Scientist: The target is a PAAR repeat-containing protein from Burkholderiaceae.

Its sequence is: MSRKFILKGDTTDHGGVVLEGIANSSFDGRELAYLGAPVFCAACKSPGVIVSDGGERTMTVMGKIVALEHDLCQCLCTPQPKLIASQATGTITG

The starting nanobody, numbered sequentially rather than by an antibody scheme, is: EVQLVESGGGLVQAGGSLRLFCAASGFTFETPYDSWLRQAPGKRREWVALIYASGLIMYADSVKDRFTISRDNAKNTVSLQMNSLKPEDTAIYFCARLVEIDSGGIVRFEYYWGQGTQVTVSS

The predicted pose of the binder on its target:
């Protein structure tokens, strides 16, 4: 199964926005997002972080685990919002 | 075993200041952020301040410009400086830490918080 990379500036299904990516990384001119990266959730007006959806992870970039589509935003929302990839060509098989 | 211990709470007059401390011990995994939350009587717990591993800091609007979060990695502590205190700041204050745990390629996140410290602001 392949999953799309999440990038800085990508959103959640509750209007959250990924605020940081991996410094000096790039895909289509935007930094790769990572597990633990800051997200601000517009729906609950709270900060959060990208957390894993629970699947196995093996890809790291500069010591950070790359965030993938459908990873979750740990914030005050219940259930946790899902990340939406803004691009379709960058994927990882996992 | 991981522990978070809050201290520094107490009774203070309105307009006064107080500094809270959160001592962390036993953590062997990376923490994406440290935060302070509070819960007033009869209210839901709300976030107050947060500092990400990257150094990004965020505050709730109700405390912005009055409270300052800081982190001392050498002492493994997180602090909350509270200035210009108001009676509506009366609450139990909790520090909380989100921890990334990697077990055999399975990554999960666990949220830890302490027992809290009482802050009471009298008018």
């Amino acid at each position: 199964m392949s999953r799309k990379f999440i990038l800085k500036g990508d959103t959640t299904d509750h209007g959250g926005v990924v605020l940081e990516g991996i410094a000096n990384s790039s895909f289509d001119g935007r930094e790769l997002a990572y597990l633990g990266a800051p997200v601000f959730c517009a729906a609950c007006k709270s900060p959060g972080v990208i957390v894993s959806d629970g699947g196995e992870r093996t890809m790291t970039v500069m010591g950070k685990i790359v965030a993938l589509e459908h990873d979750l935003c740990q914030c005050l929302c219940t259930p946790q919002p899902k990340l939406i990839a803004s691009q379709a060509t960058g994927t990882i098989t996992g | 075993e991981v522990q978070l211990v809050e201290s520094g709470g107490g009774l203070v007059q309105a307009g006064g200041s107080l500094r809270l401390f959160c001592a962390a011990s036993g953590f062997t995994f990376e923490t994406p952020y440290d935060s302070w939350l509070r819960q007033a009587p009869g209210k839901r717990r709300e976030w107050v301040a947060l500092i990400y591993a990257s150094g990004l800091i965020m505050y709730a609007d109700s405390v912005k410009d009055r409270f300052t979060i800081s982190r001392d990695n050498a002492k493994n502590t997180v602090s909350l400086q509270m200035n210009s205190l108001k009676p509506e700041d009366t609450a139990i204050y909790f520090c909380a830490r989100l921890v990334e745990i990697d077990s055999g390629g399975i990554v999960r996140f666990e949220y830890y918080w302490g027992q809290g410290t009482q802050v009471t602001v009298s008018s």

All structures and outcomes here come from comparing computed predictions, not from measurements.

Suppose the binder carries Y to F at position 33 and F to Y at position 109. Does it become a poorer binder?

Colleague: Yes, a poorer one in the prediction. Originally, Y33 in CDR1 rests on target V49, and F109 in CDR3 on target L35 and V51. The variant has no reliable pose, so the cost of removing one hydroxyl and adding another goes unexplained.

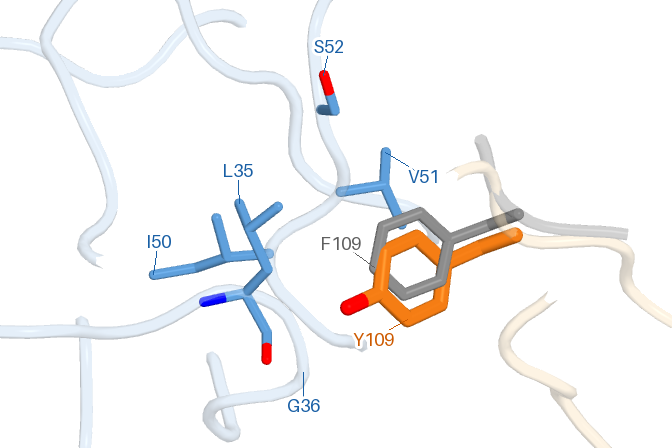
F to Y at position 109 near target L35, G36 and V51, with the old side chain gray, the new orange and target residues blue. The close-ups each come from a single predicted structure, whose polar contacts are dashed; the text goes by what most predictions agree on, which may be fewer bonds.

Scientist: Does a variant with L to P at position 56 and M to I at position 58 outperform the starting design?

Colleague: No, it is predicted to underperform. In CDR2, L56 meets target P38, and M58 meets target F40 and P47. The new contacts are uncertain, but proline may distort the backbone, and isoleucine may lack methionine's reach.

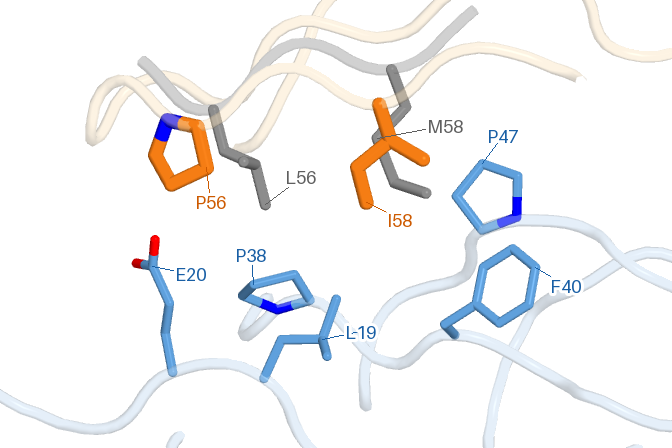
L to P at position 56 and M to I at position 58, near target P38, F40 and P47.

Scientist: How would S to N at position 54 and I to N at position 106 change engagement?

Colleague: They weaken predicted engagement. Binder S54 hydrogen-bonds to target E20, while I106 only grazes target G54 to E56. The longer asparagine might spoil that bond, though the variant cannot be placed confidently.

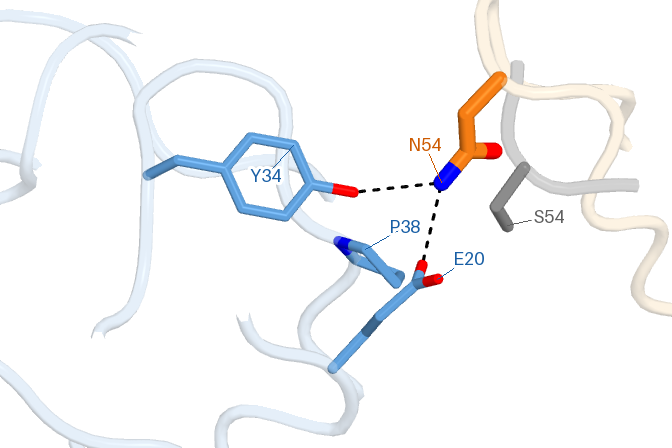
S to N at position 54, near target E20, Y34 and P38.

Scientist: Would Y to I at position 52 and E to W at position 100 be worth keeping?

Colleague: No, predicted binding declines. Binder Y52 lies across target P38, G48 and V49 and hydrogen-bonds to the G48 backbone, which isoleucine's side chain cannot do. Binder E100 only brushes target L35 and I65, and no dependable pose shows what tryptophan does there.

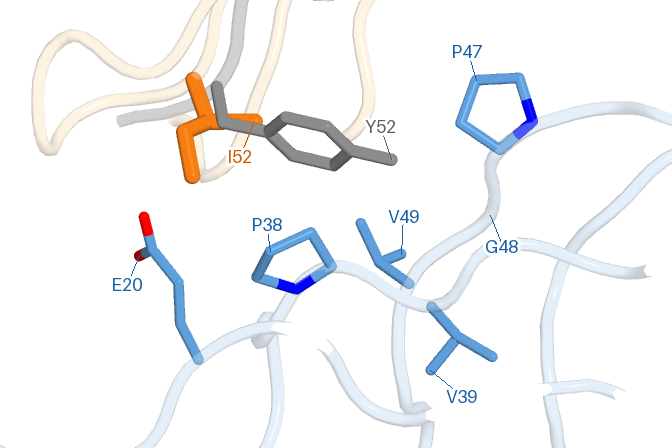
Y to I at position 52, near target P38, G48 and V49.

Scientist: Suppose we have P to E at position 32 and L to N at position 98. Is the binder poorer?

Colleague: Yes, it is expected to be. Binder P32 sits against target G36, and L98 against target V49 and Q74. The new arrangement is unresolved, but polar replacements plausibly suit this largely nonpolar patch less well.

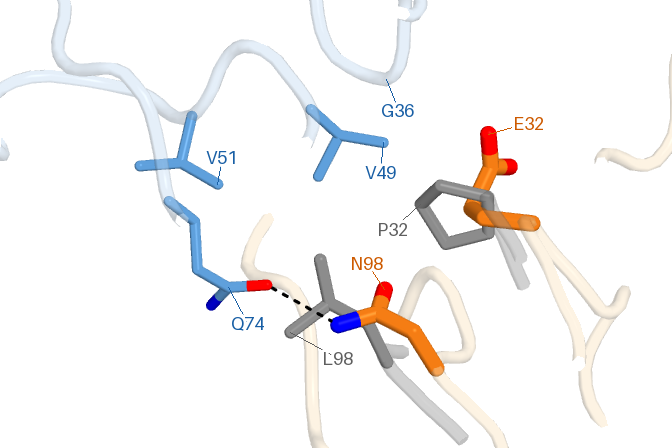
P to E at position 32 and L to N at position 98, near target G36, V49 and Q74.

Scientist: Is it fair to say that M to F at position 58 with D to Y at position 102 outperforms the start?

Colleague: Yes, by a large predicted margin, and it becomes the current lead. F58 keeps methionine's contacts with target F40 and P47 and adds L19. Where D102 has no steady contact, Y102 leans on target I65 and hydrogen-bonds to the R57 backbone. Binder Y52 and L56 also gain contacts, although V107 loses its backbone bond to target S52. Both new rings probably bury more nonpolar surface.

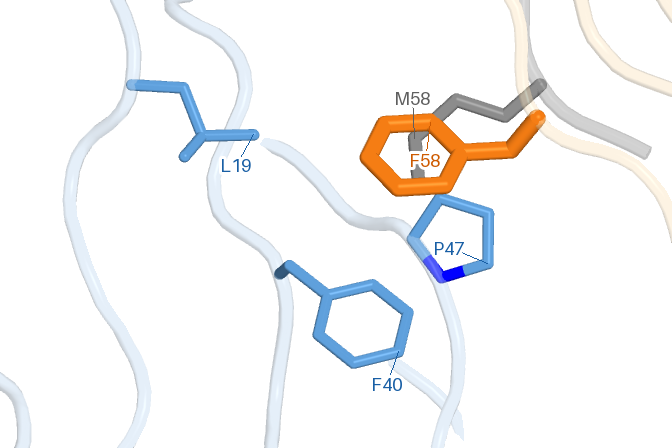
M to F at position 58, near target L19, F40 and P47.

Scientist: What do L to S at position 98 and F to R at position 109 do to engagement?

Colleague: They weaken it greatly in the prediction, leaving no trustworthy pose. In the current lead, these residues cover target V49, L35, G36 and V51. Serine probably leaves a gap, and arginine brings a charge that is costly to bury.

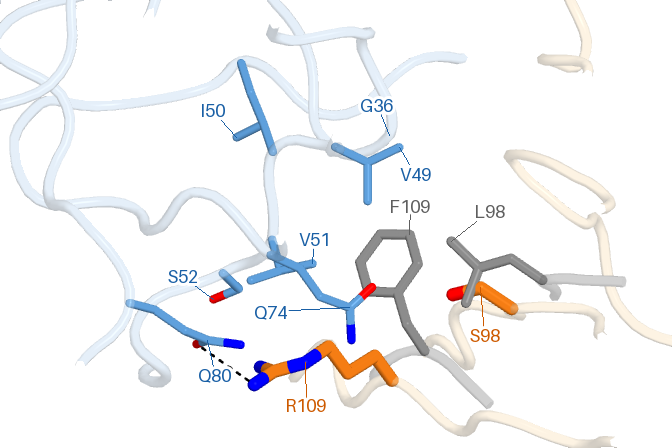
L to S at position 98 and F to R at position 109, near target G36, V49 and V51.

Scientist: If Y to F at position 102 and G to S at position 105 are adopted, are they worth keeping?

Colleague: No, modelled binding falls sharply. F102 still touches target I65 but loses the bond to the R57 backbone. S105 keeps glycine's own backbone bond to target R57 and adds contact with E56. The missing hydroxyl is a likely cause, though this trial does not isolate it.

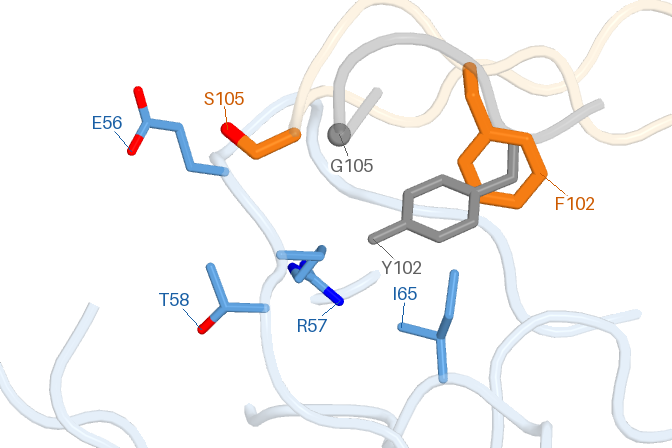
Y to F at position 102 and G to S at position 105, near target E56, R57 and I65.

Scientist: Suppose F to S at position 29 and F to M at position 58 are present. Is binding poorer?

Colleague: Yes, predicted binding is poorer. Binder position 29 makes no steady contact either way. The restored methionine keeps target F40 but loses L19 and P47, suggesting that the ring matters, although an indirect effect of S29 remains possible.

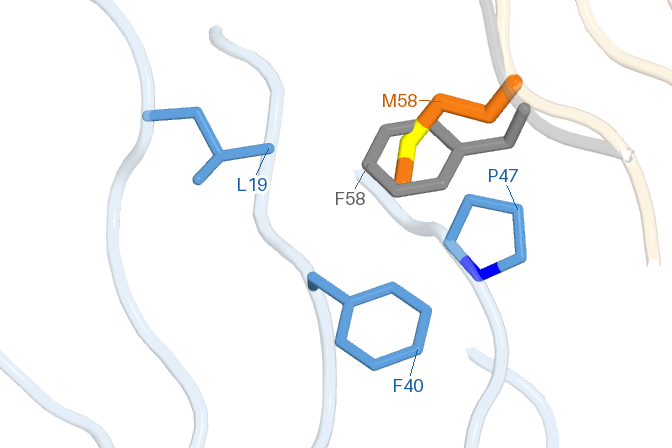
F to M at position 58, near target L19, F40 and P47.

Scientist: Does Y to L at both positions 33 and 52 outperform the current lead?

Colleague: No, it is predicted to fall far short. Both tyrosines touch target V49, and Y52 also spans target P38, P47 and G48. Leucine offers neither a flat ring nor a hydroxyl for bonding to G48, but without a reliable pose that explanation is tentative.

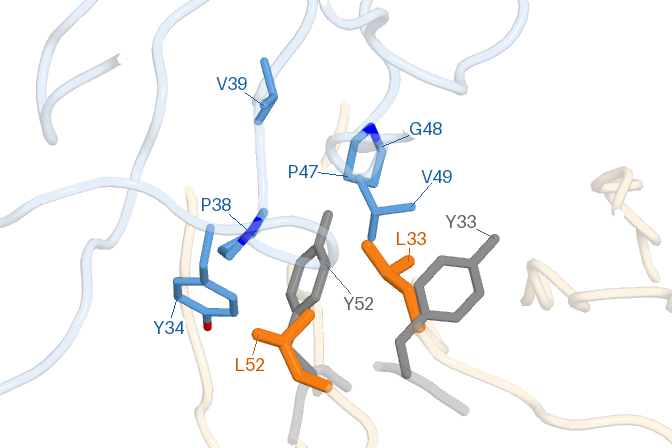
Y to L at positions 33 and 52, near target P38, G48 and V49.

Scientist: How would P to V at position 32 and E to P at position 110 affect engagement?

Colleague: They strengthen modelled engagement, and both join the current lead. V32 keeps proline's contact with target G36 and adds V49, while binder V107 gains contact with target I65. Position 110 makes no steady contact before or after. Added nonpolar contact, a stiffer CDR3, or both could be responsible.

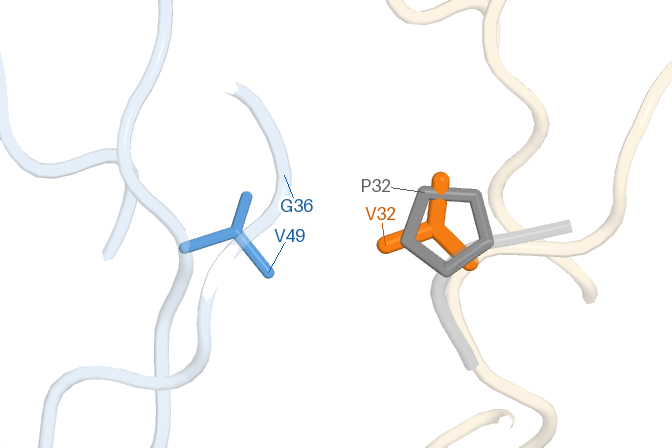
P to V at position 32, near target G36 and V49.

Scientist: Are L to N at position 98 and G to Y at position 105 worth adopting?

Colleague: No, computed binding declines. N98 only skims target V49, which leucine sits against. Y105 keeps the backbone bond to target R57 and adds E56 and T58, but binder Y102 loses its bond to R57, and V107 leaves target L35. Either substitution could be costly.

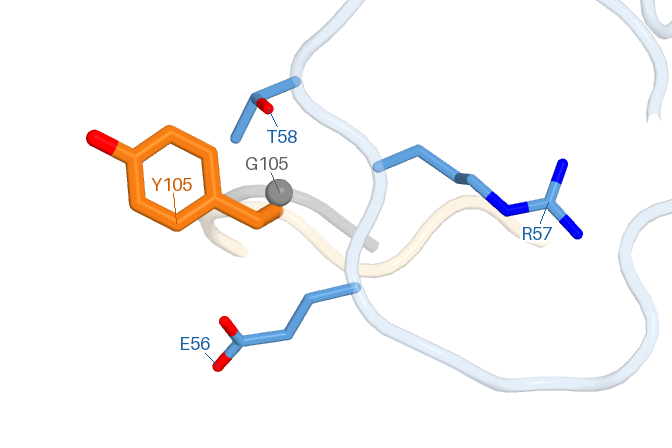
G to Y at position 105, near target E56, R57 and T58.

Scientist: Suppose G to Y at position 105 comes with F to T at position 109. Is that a poorer binder?

Colleague: Yes, far poorer in the prediction. T109 retains target V51 but gives up L35 and G36, probably because it is too small. Y105 makes the same contacts as in the previous trial, and binder Y102 again loses its bond, hinting that bulk at 105 disturbs the loop.

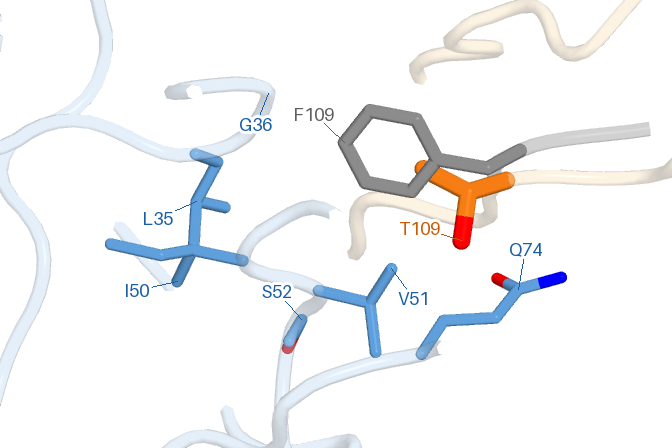
F to T at position 109, near target L35, G36 and V51.

Scientist: Does Y to M at position 52 with G to Y at position 104 beat the current lead?

Colleague: No, it is expected to underperform. M52 keeps target P38 and V49 but loses P47 and the G48 bond. Despite some new contacts elsewhere, binder S54 also loses its bond to target E20. Position 104 hardly reaches target E56 either way, so losing Y52 seems the likelier cause.

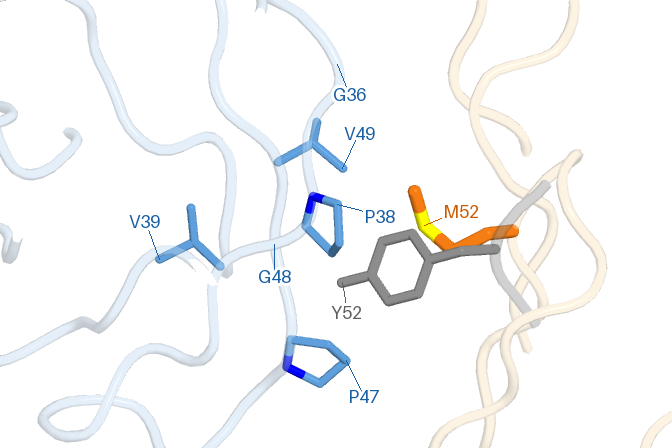
Y to M at position 52, near target P38, P47, G48 and V49.

Scientist: How does L to F at both positions 56 and 98 change engagement?

Colleague: It weakens predicted engagement. F56 meets target L19 and P38 just as leucine does, and F98 adds target V51 and Q74 to V49. However, binder Y52 loses target P47 and V49, and F109 loses target G36. The larger rings may displace their neighbours.

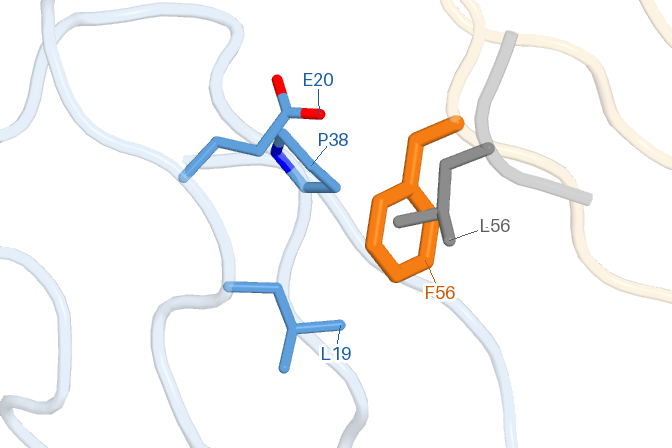
L to F at position 56, near target L19, E20 and P38.

Scientist: Would G to N at position 104 and V to I at position 107 be worth keeping?

Colleague: Not especially; predicted binding barely changes, so the current lead stays. N104 grazes target E56 as glycine does, and I107 meets the same target L35 and I65 as valine.

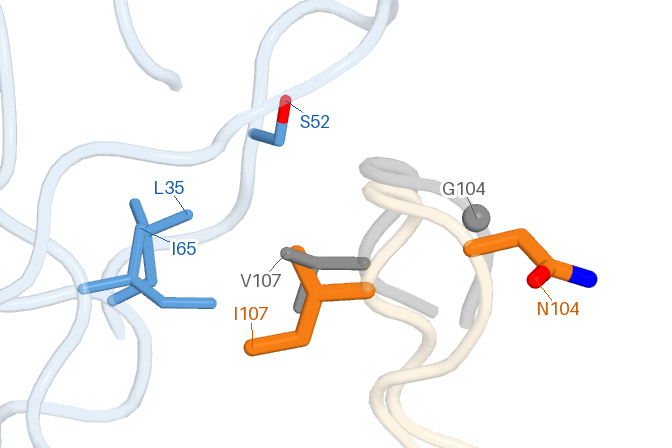
G to N at position 104 and V to I at position 107, with target L35, S52 and I65.

Scientist: Suppose the binder has E to M at position 100 and Y to K at position 111. Does it become poorer?

Colleague: No, it is predicted to be better, and it becomes the current lead. Where glutamate only brushes target L35 and I65, M100 settles against L35, although binder V107 loses target I65. Position 111 has no steady contact either way. An uncharged chain plausibly suits this greasy patch, but neither substitution is tested alone.

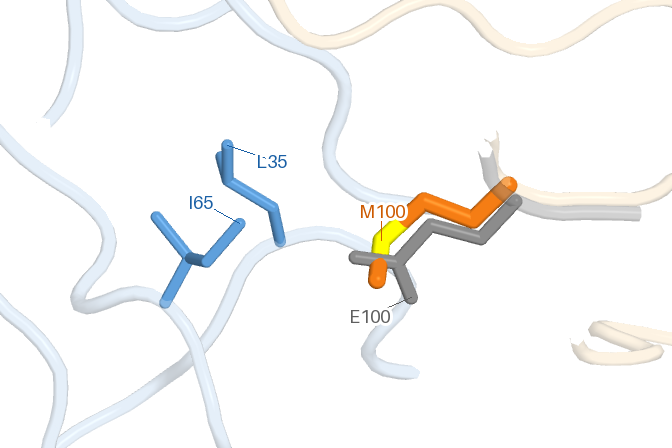
E to M at position 100, near target L35 and I65.

Scientist: Which design is best overall?

Colleague: That one, predicted to bind far better than the start. It carries V32, F58, M100, Y102, P110 and K111.

Its sequence is: EVQLVESGGGLVQAGGSLRLFCAASGFTFETVYDSWLRQAPGKRREWVALIYASGLIFYADSVKDRFTISRDNAKNTVSLQMNSLKPEDTAIYFCARLVMIYSGGIVRFPKYWGQGTQVTVSS

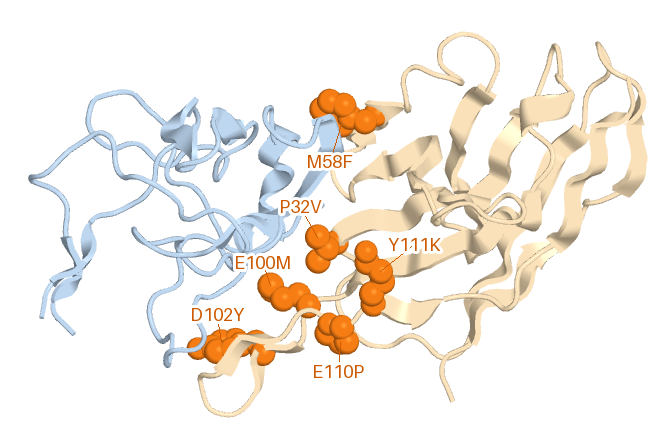
The final complex, with the target pale blue, the binder pale orange and side chains that differ from the start as orange spheres.

Scientist: What does this target want from a binder?

Colleague: The predictions favor nonpolar coverage combined with hydrogen bonds to the target's backbone, though paired substitutions leave individual roles inferred. In CDR2, that means tyrosine at 52 bonding to target G48, serine at 54 beside target E20, and leucine at 56 with phenylalanine at 58 over target L19, P38, F40 and P47. Binder V32, Y33, M100 and F109 cover the patch formed by target L35, G36, V49 and V51, with leucine preferred nearby at 98. Tyrosine at 102 and glycine at 105 hold the backbone of target R57.

The predictions argue against polar or charged replacements at binder positions 98 and 109, removing the rings at 52 and 58 or the hydroxyl at 102, and extra bulk at 56, 98 or 105, where any new contacts can come at the expense of existing ones.